Designing a nanobody against a plasmid maintenance system killer protein

Target, a bacterial plasmid maintenance system killer protein: MIINFKCKETEKVFKGEHSKKFSPDVAKTGKRKLDMLHASYKEQDLRVPPANRFEKLQGDLKGFYSIRINDQFRLIFQFRDGNAYNAYIDDYHK

Starting nanobody, numbered sequentially along its chain: QVQLVESGGGLVQAGGTLKLSCAASGSVSIIEGAAWYRQAPGKQRELVASILRDGFKFYADSVKGRFTISKDNAENTLYLRMNSLKPEDTAVYYCKAVQDEGNRVVDYWGQGTQVTVSS

Predicted structure:
Amino acid sequence: MIINFKCKETEKVFKGEHSKKFSPDVAKTGKRKLDMLHASYKEQDLRVPPANRFEKLQGDLKGFYSIRINDQFRLIFQFRDGNAYNAYIDDYHK
Amino acid sequence: QVQLVESGGGLVQAGGTLKLSCAASGSVSIIEGAAWYRQAPGKQRELVASILRDGFKFYADSVKGRFTISKDNAENTLYLRMNSLKPEDTAVYYCKAVQDEGNRVVDYWGQGTQVTVSS
């Protein structure tokens, strides 16, 4: 279950509200990924489908995970004991 | 000490209605966030519905349009009204409360209530 968000625009996407920050395509896919994250009970639920490109992050983002929205954006979050924290959509183009 | 108590489960025919309640007591509150989960025999526990502090409601696709989550902050009680029940809804239903205790978030779970839907 998603407990909180790092940014307000990601929260708008989850609630189905209009976001000026994200394109309609990013918001549509982002909402689908946020709904899946909210419904997830354990880490293994996020590994399927493989297109999620589920990744445990390192360094300054230790304790964070990411799943793919598209080639440019990822959903980033902490995940602990069936809950997601500090969820945000970010430009992962590097 | 039991901190979350589910009630209102039972046996009902397909197409029927049930209302589940989850009473929170002691230091446990449903204000910050609460949810209903269910677990059918041989299946994993799944989220059914959730309600956030600001009243935003989420429903699993399998129950959208049939189930309604609500809460009463003054009574510290979470509800699930289940309409148009199907045999597939047969499960143990669990209440969950989430508390932000400042430096960590803590989950509390009820013991569950059985819902059985016969055809």

All structures and outcomes here come from computation, and none has been measured.

1. Q: The binder's S50, in CDR2, rests against the target's M1 and hydrogen-bonds to its H38. What happens with S50G? A: The variant comes out far behind the starting design in the prediction. It has no reliable modelled pose, so no new contacts can be described. Glycine removes the hydroxyl and makes the backbone more flexible, and losing the bond to H38 is a plausible cause. S50 stays.

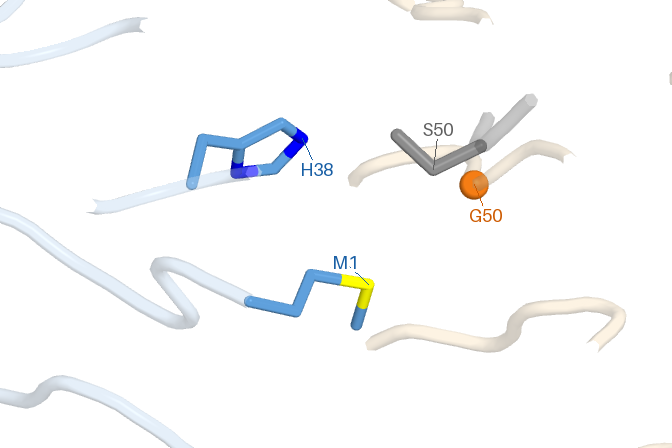
S50G beside the target's M1 and H38, with the old side chain in gray, the new one in orange and target residues in blue. Throughout, dashed lines are the polar contacts of just the one model drawn; the description keeps to bonds found in a majority of the models.

2. Q: In CDR2, D54 forms a salt bridge with the target's K15 while lying near the like-charged E11, and F58 sits against the target's F14, D35 and H38. How do D54W and F58H fare together? A: The prediction puts them far behind the starting design. W54 makes no lasting contact with the target. H58 still meets F14 and H38 and now hydrogen-bonds to D35, while the binder's V98 reaches the target's M1. The lost salt bridge may outweigh these gains, but the two substitutions cannot be judged separately. Neither is kept.

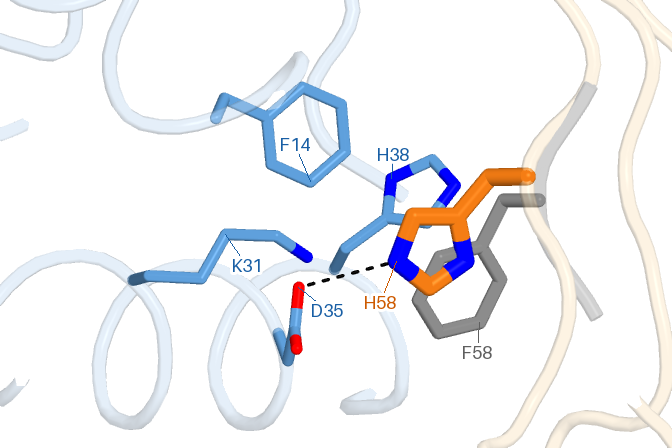
F58H with the target's F14, K31, D35 and H38.

3. Q: What about F58N alone, replacing the binder ring that lies across the target's F14, D35 and H38? A: This variant falls behind the starting design in the prediction. N58 touches only H38. A polar amide may be a poor neighbor for the target's nonpolar F14, and it forms no hydrogen bond to repay the cost of shedding water. F58 remains.

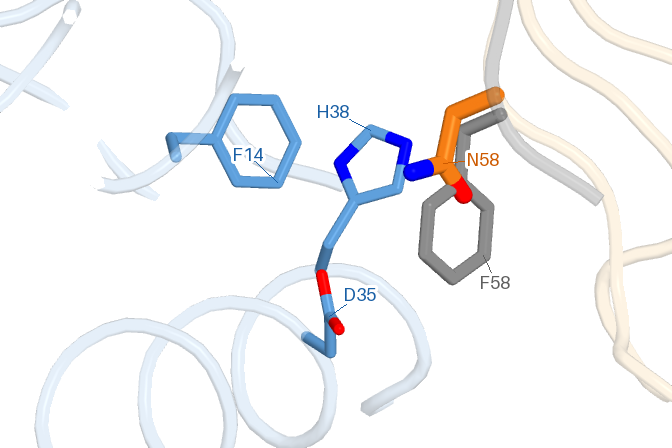
F58N with the target's F14, D35 and H38.

4. Q: The binder's D54 pairs with the target's K15, and nearby F56 leans on both F14 and K15. What follows from D54N with F56M? A: The pair lands far behind the starting design in the prediction, and the model cannot place the binder with confidence. Asparagine keeps aspartate's shape without its charge, while methionine trades a flat ring for a flexible chain. Both alter how the binder meets K15, so either could be responsible, and both are dropped.

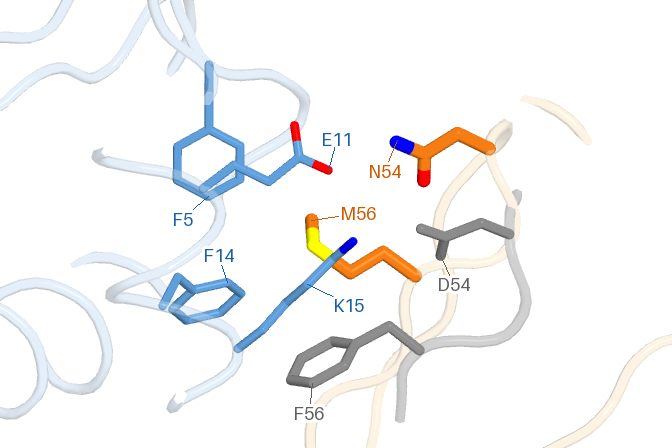
F56M and D54N with the target's F5, E11, F14 and K15.

5. Q: F56 in CDR2 contacts the target's F14 and K15, and V105 in CDR3 contacts its I3 and Y85. Where do F56Y and V105F leave the design? A: They come out ahead in the prediction, and this becomes the best design so far. Y56 keeps the old ring's contacts and adds a hydrogen bond to the backbone of F14. F105 meets the same partners as valine, with a larger side chain. Elsewhere, the binder's Q44 reaches the target's Y41, and its F58 slips off F14. The added bond or fuller nonpolar packing could explain the gain, and this variant does not tell them apart.

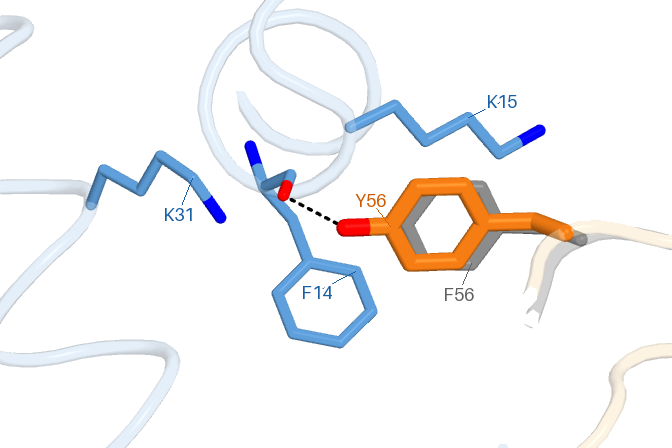
F56Y with the target's F14, K15 and K31.

6. Q: In CDR2, L52 only grazes the target's I2, F14 and K15, and K57 has no persistent target contact. What do L52F and K57P do? A: The prediction moves this variant ahead of the best design so far, and both substitutions are carried forward. F52 settles against the target's F14 and H38, while P57 stays off the target. The binder's A35 now touches M1, and its F58 regains F14. The ring may fill space, or proline may steady the local backbone, but neither can claim the credit alone.

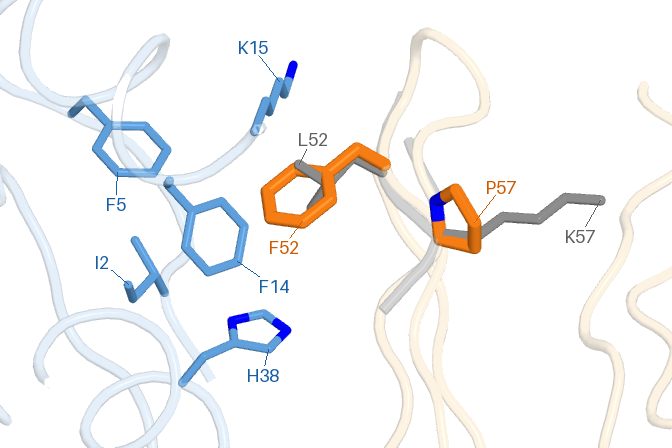
L52F and K57P with the target's I2, F5, F14, K15 and H38.

7. Q: The binder's F52 lies against the target's F14 and H38, while Y56 touches F14 and K15 and bonds to the F14 backbone. What is the effect of F52Y with Y56R? A: In the prediction, the variant trails the best design so far by a wide margin. Y52 keeps its packing and adds hydrogen bonds to H38 and the target's I2 backbone. R56 leaves F14, lies along K15, bonds to its backbone and forms a salt bridge with the target's E17. The binder's A35 loses M1. The new polar contacts may not offset losing a ring beside F14 and placing a positive charge next to K15. Both substitutions are discarded.

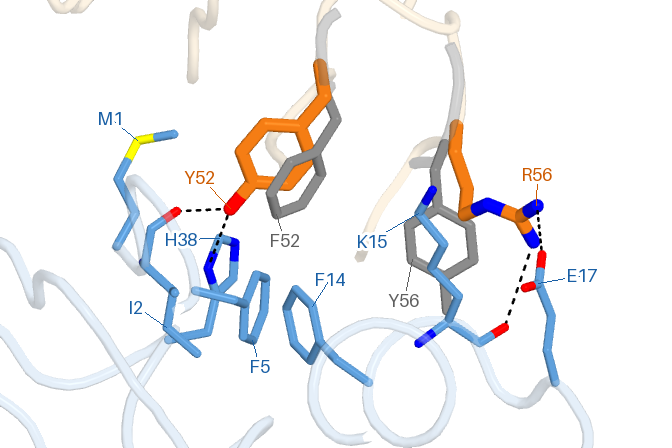
F52Y and Y56R with the target's M1, I2, F5, F14, K15, E17 and H38.

8. Q: G33, in CDR1, has no side chain and no stable contact with the target. How does G33V compare? A: It comes out ahead in the prediction and takes over as the best design so far. V33 nestles against the target's M1 and I3. Other contacts appear as well: the binder's E32 with I3, its L47 with M1, and its F105 with N4. A compact hydrophobic side chain probably fills a gap beside the target's nonpolar N-terminal residues. As the only substitution here, G33V accounts for the predicted gain.

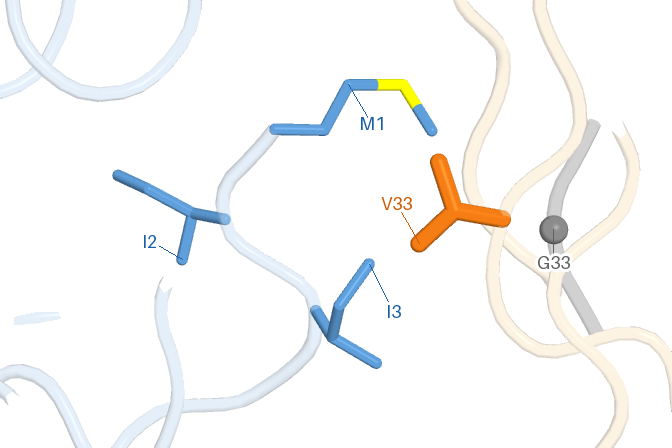
G33V with the target's M1, I2 and I3.

9. Q: The binder's E32, in CDR1, touches the target's I3, and F58 spans its F14, D35 and H38. What comes of E32S with F58L? A: The variant finishes behind the best design so far in the prediction. S32 hardly reaches I3, and L58 keeps F14 and H38 but loses D35. The binder's Y56 also leaves F14, moving its hydrogen bond to the backbone of K15. That rearrangement may contribute, but the cost cannot be assigned to either substitution, and neither is retained.

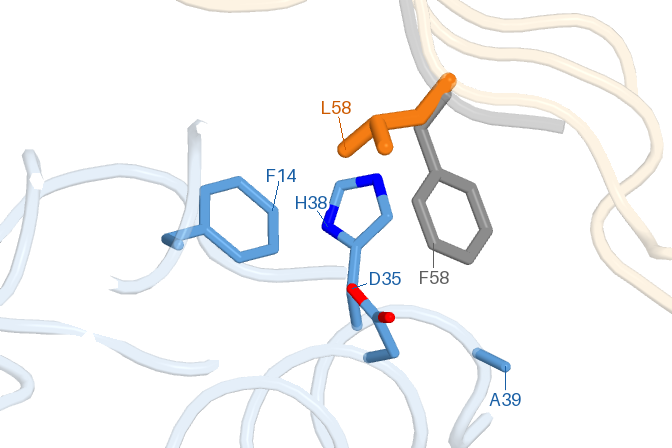
F58L with the target's F14, D35, H38 and A39.

10. Q: F52 rests on the target's F14 and H38. What if F52L restores the original leucine? A: The prediction has it about level with the best design so far. L52 again just brushes the target's I2, F14 and K15, and the binder's E32 loses I3. The ring therefore seems dispensable here. Perhaps K57P mattered more in variant 6, or V33 has since reduced the need for F52. With no clear gain, F52 stays.

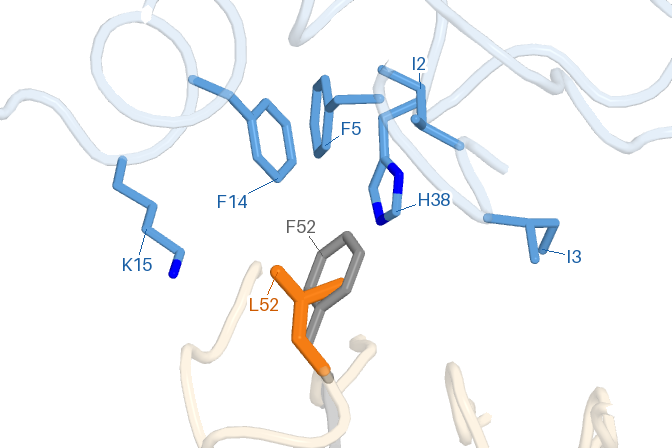
F52L with the target's I2, I3, F5, F14, K15 and H38.

11. Q: The binder's V33 contacts the target's M1 and I3, and F105 contacts its I3, N4 and Y85. How does V33F with F105I turn out? A: It drops far behind the best design so far in the prediction. F33 holds only I3, and I105 only Y85. The binder's E32 loses I3, L47 loses M1, and Y56 loses its bond to the F14 backbone. All the exchanged side chains are hydrophobic, which points to shape: position 33 may be overfilled, position 105 underfilled, or both. V33 and F105 remain.

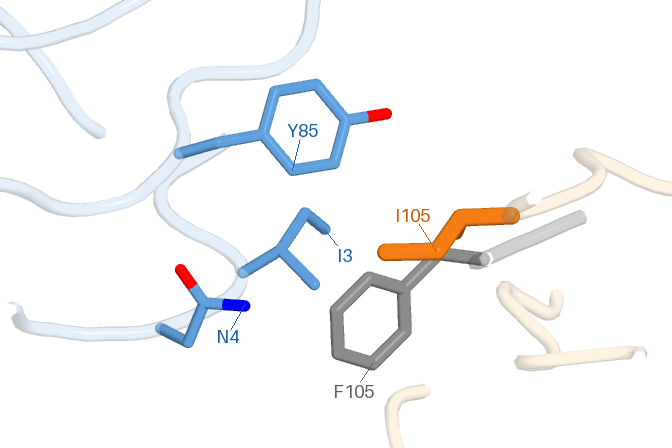
F105I with the target's I3, N4 and Y85.

12. Q: A35 in CDR1 touches the target's M1, and Y56 sits against its F14 and K15, bonded to the F14 backbone. What do A35S and Y56R bring? A: This variant ends up far behind the best design so far in the prediction and is set aside. S35 still touches M1. R56 lies against K15 and bonds to its backbone but gives up F14. The binder's E32 also loses I3, and F105 loses N4. Both variants containing Y56R fare badly, suggesting that arginine is unsuited to this spot, although it is never tried alone.

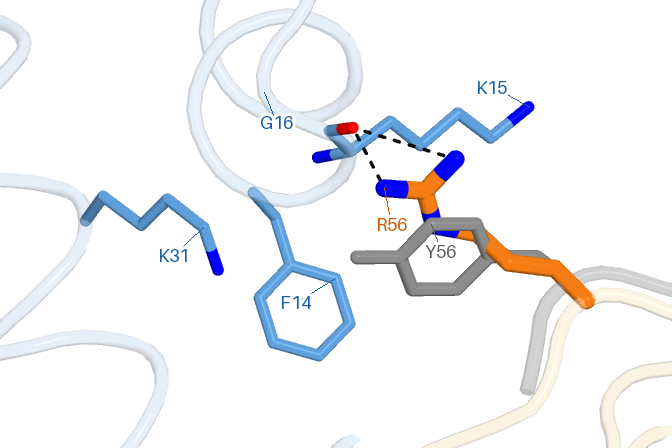
Y56R with the target's F14, K15, G16 and K31.

13. Q: The binder's E32 lies against the target's I3. What does reversing its charge with E32K do? A: The variant comes out roughly even with the best design so far in the prediction. K32 only skims I3. The binder's V33 loses I3, and its F58 exchanges the target's F14 for A39. Glutamate has no salt bridge to lose here, which may be why either charge is tolerated. E32 is retained.

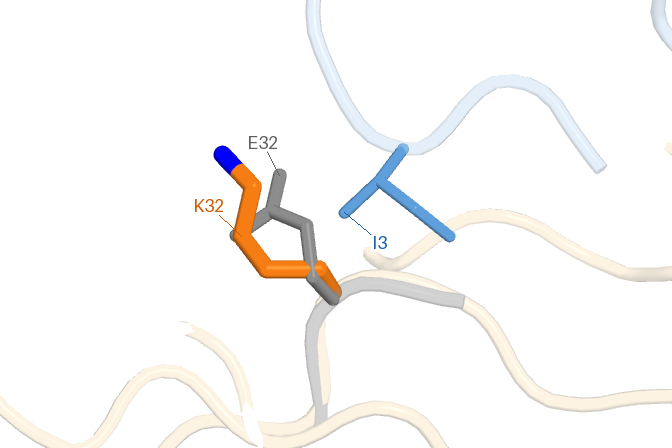
E32K with the target's I3.

14. Q: Y56 contacts the target's F14 and K15 and hydrogen-bonds to the F14 backbone. What happens when Y56F removes its hydroxyl? A: The prediction places it neither clearly ahead of nor behind the best design so far, so Y56 stays. F56 keeps both packing partners and loses only the bond. The ring probably does most of the work. This also hints that V105F drove the gain in variant 5, though the surrounding design has since changed.

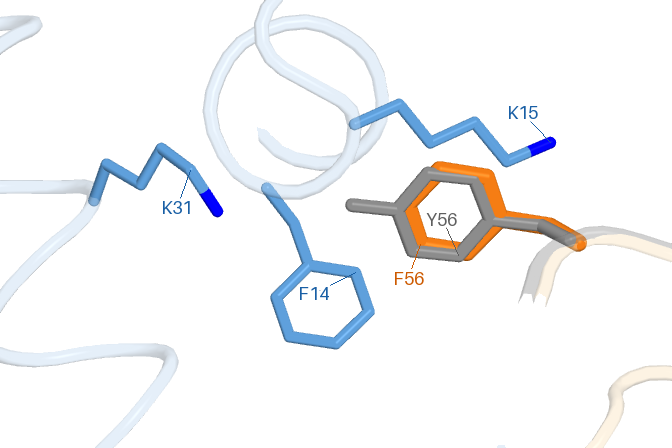
Y56F with the target's F14, K15 and K31.

15. Q: The binder's F58 covers the target's F14, D35 and H38. How does F58A, which leaves only a methyl group, perform? A: It draws about level with the best design so far in the prediction. A58 is almost out of reach of F14 and H38, and the binder's Y56 loses its backbone bond to F14. The contacts do not explain why this is tolerated when F58N was not. Polarity may matter more than size, or F52, absent from variant 3, may now cover the same patch. F58 is kept.

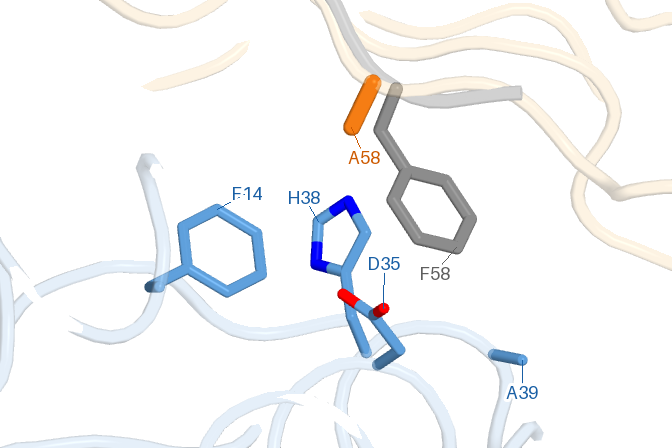
F58A with the target's F14, D35, H38 and A39.

16. Q: The binder's S50 hydrogen-bonds to the target's H38. What is the result of S50V? A: The prediction leaves it far behind the best design so far. V50 presses against the target's M1 and H38 but cannot form the hydrogen bond. The binder's Y56 loses its bond to F14, and F105 loses N4. Glycine and valine both fare badly here, suggesting that the position needs serine's hydroxyl and perhaps its small size. S50 stays.

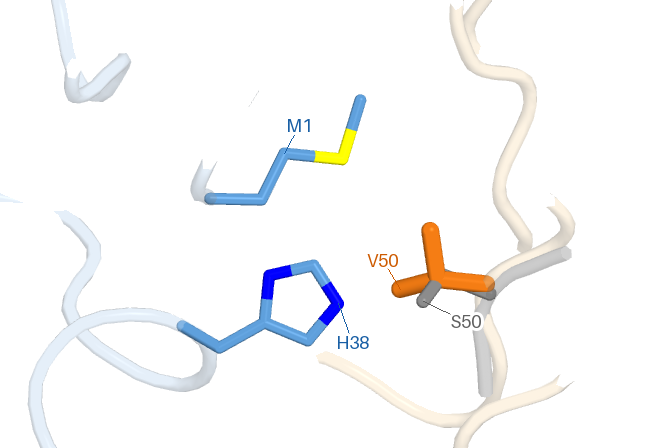
S50V with the target's M1 and H38.

The best design overall is variant 8, carrying G33V, L52F, F56Y, K57P and V105F. It comes out far ahead of the starting design in the prediction, with a confidently modelled interface.

Final nanobody: QVQLVESGGGLVQAGGTLKLSCAASGSVSIIEVAAWYRQAPGKQRELVASIFRDGYPFYADSVKGRFTISKDNAENTLYLRMNSLKPEDTAVYYCKAVQDEGNRFVDYWGQGTQVTVSS

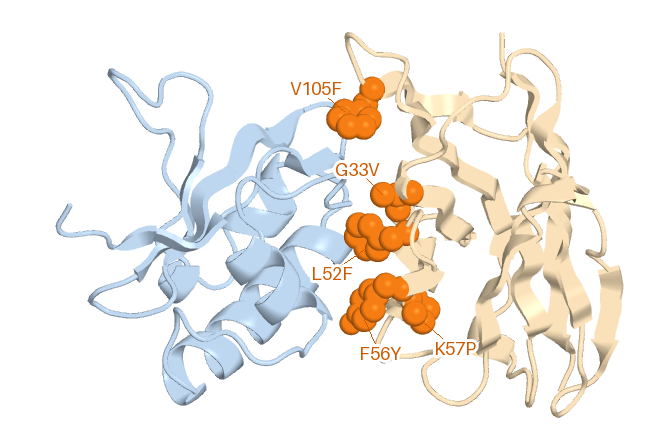
The final complex, with the target in pale blue, the binder in pale orange and side chains that differ from the start as orange spheres.

What does this target want from a binder? Around its M1, I3 and Y85, the predictions favor well-fitted hydrophobic side chains: a compact valine at binder position 33 and, less certainly, phenylalanine at 105. At the target's H38, they favor serine at 50 for its hydrogen bond. Beside its F14 and K15, they favor an aromatic ring at 56, either tyrosine or phenylalanine, and probably aspartate at 54 for the salt bridge. The binder's K96 and D107 bond to the target's N83, and framework residues Y37, Q44, R45 and W109 surround its Y41, though none of these is tested by substitution.

There is more freedom at binder positions 32, 52 and 58, where lysine, leucine and alanine, respectively, each make little predicted difference, and the separate contribution of P57 is unknown. The predictions argue against glycine or valine at 50 and asparagine at 58. On the evidence of paired substitutions, they also discourage arginine at 56, removing the charge at 54, and enlarging 33 while shrinking 105.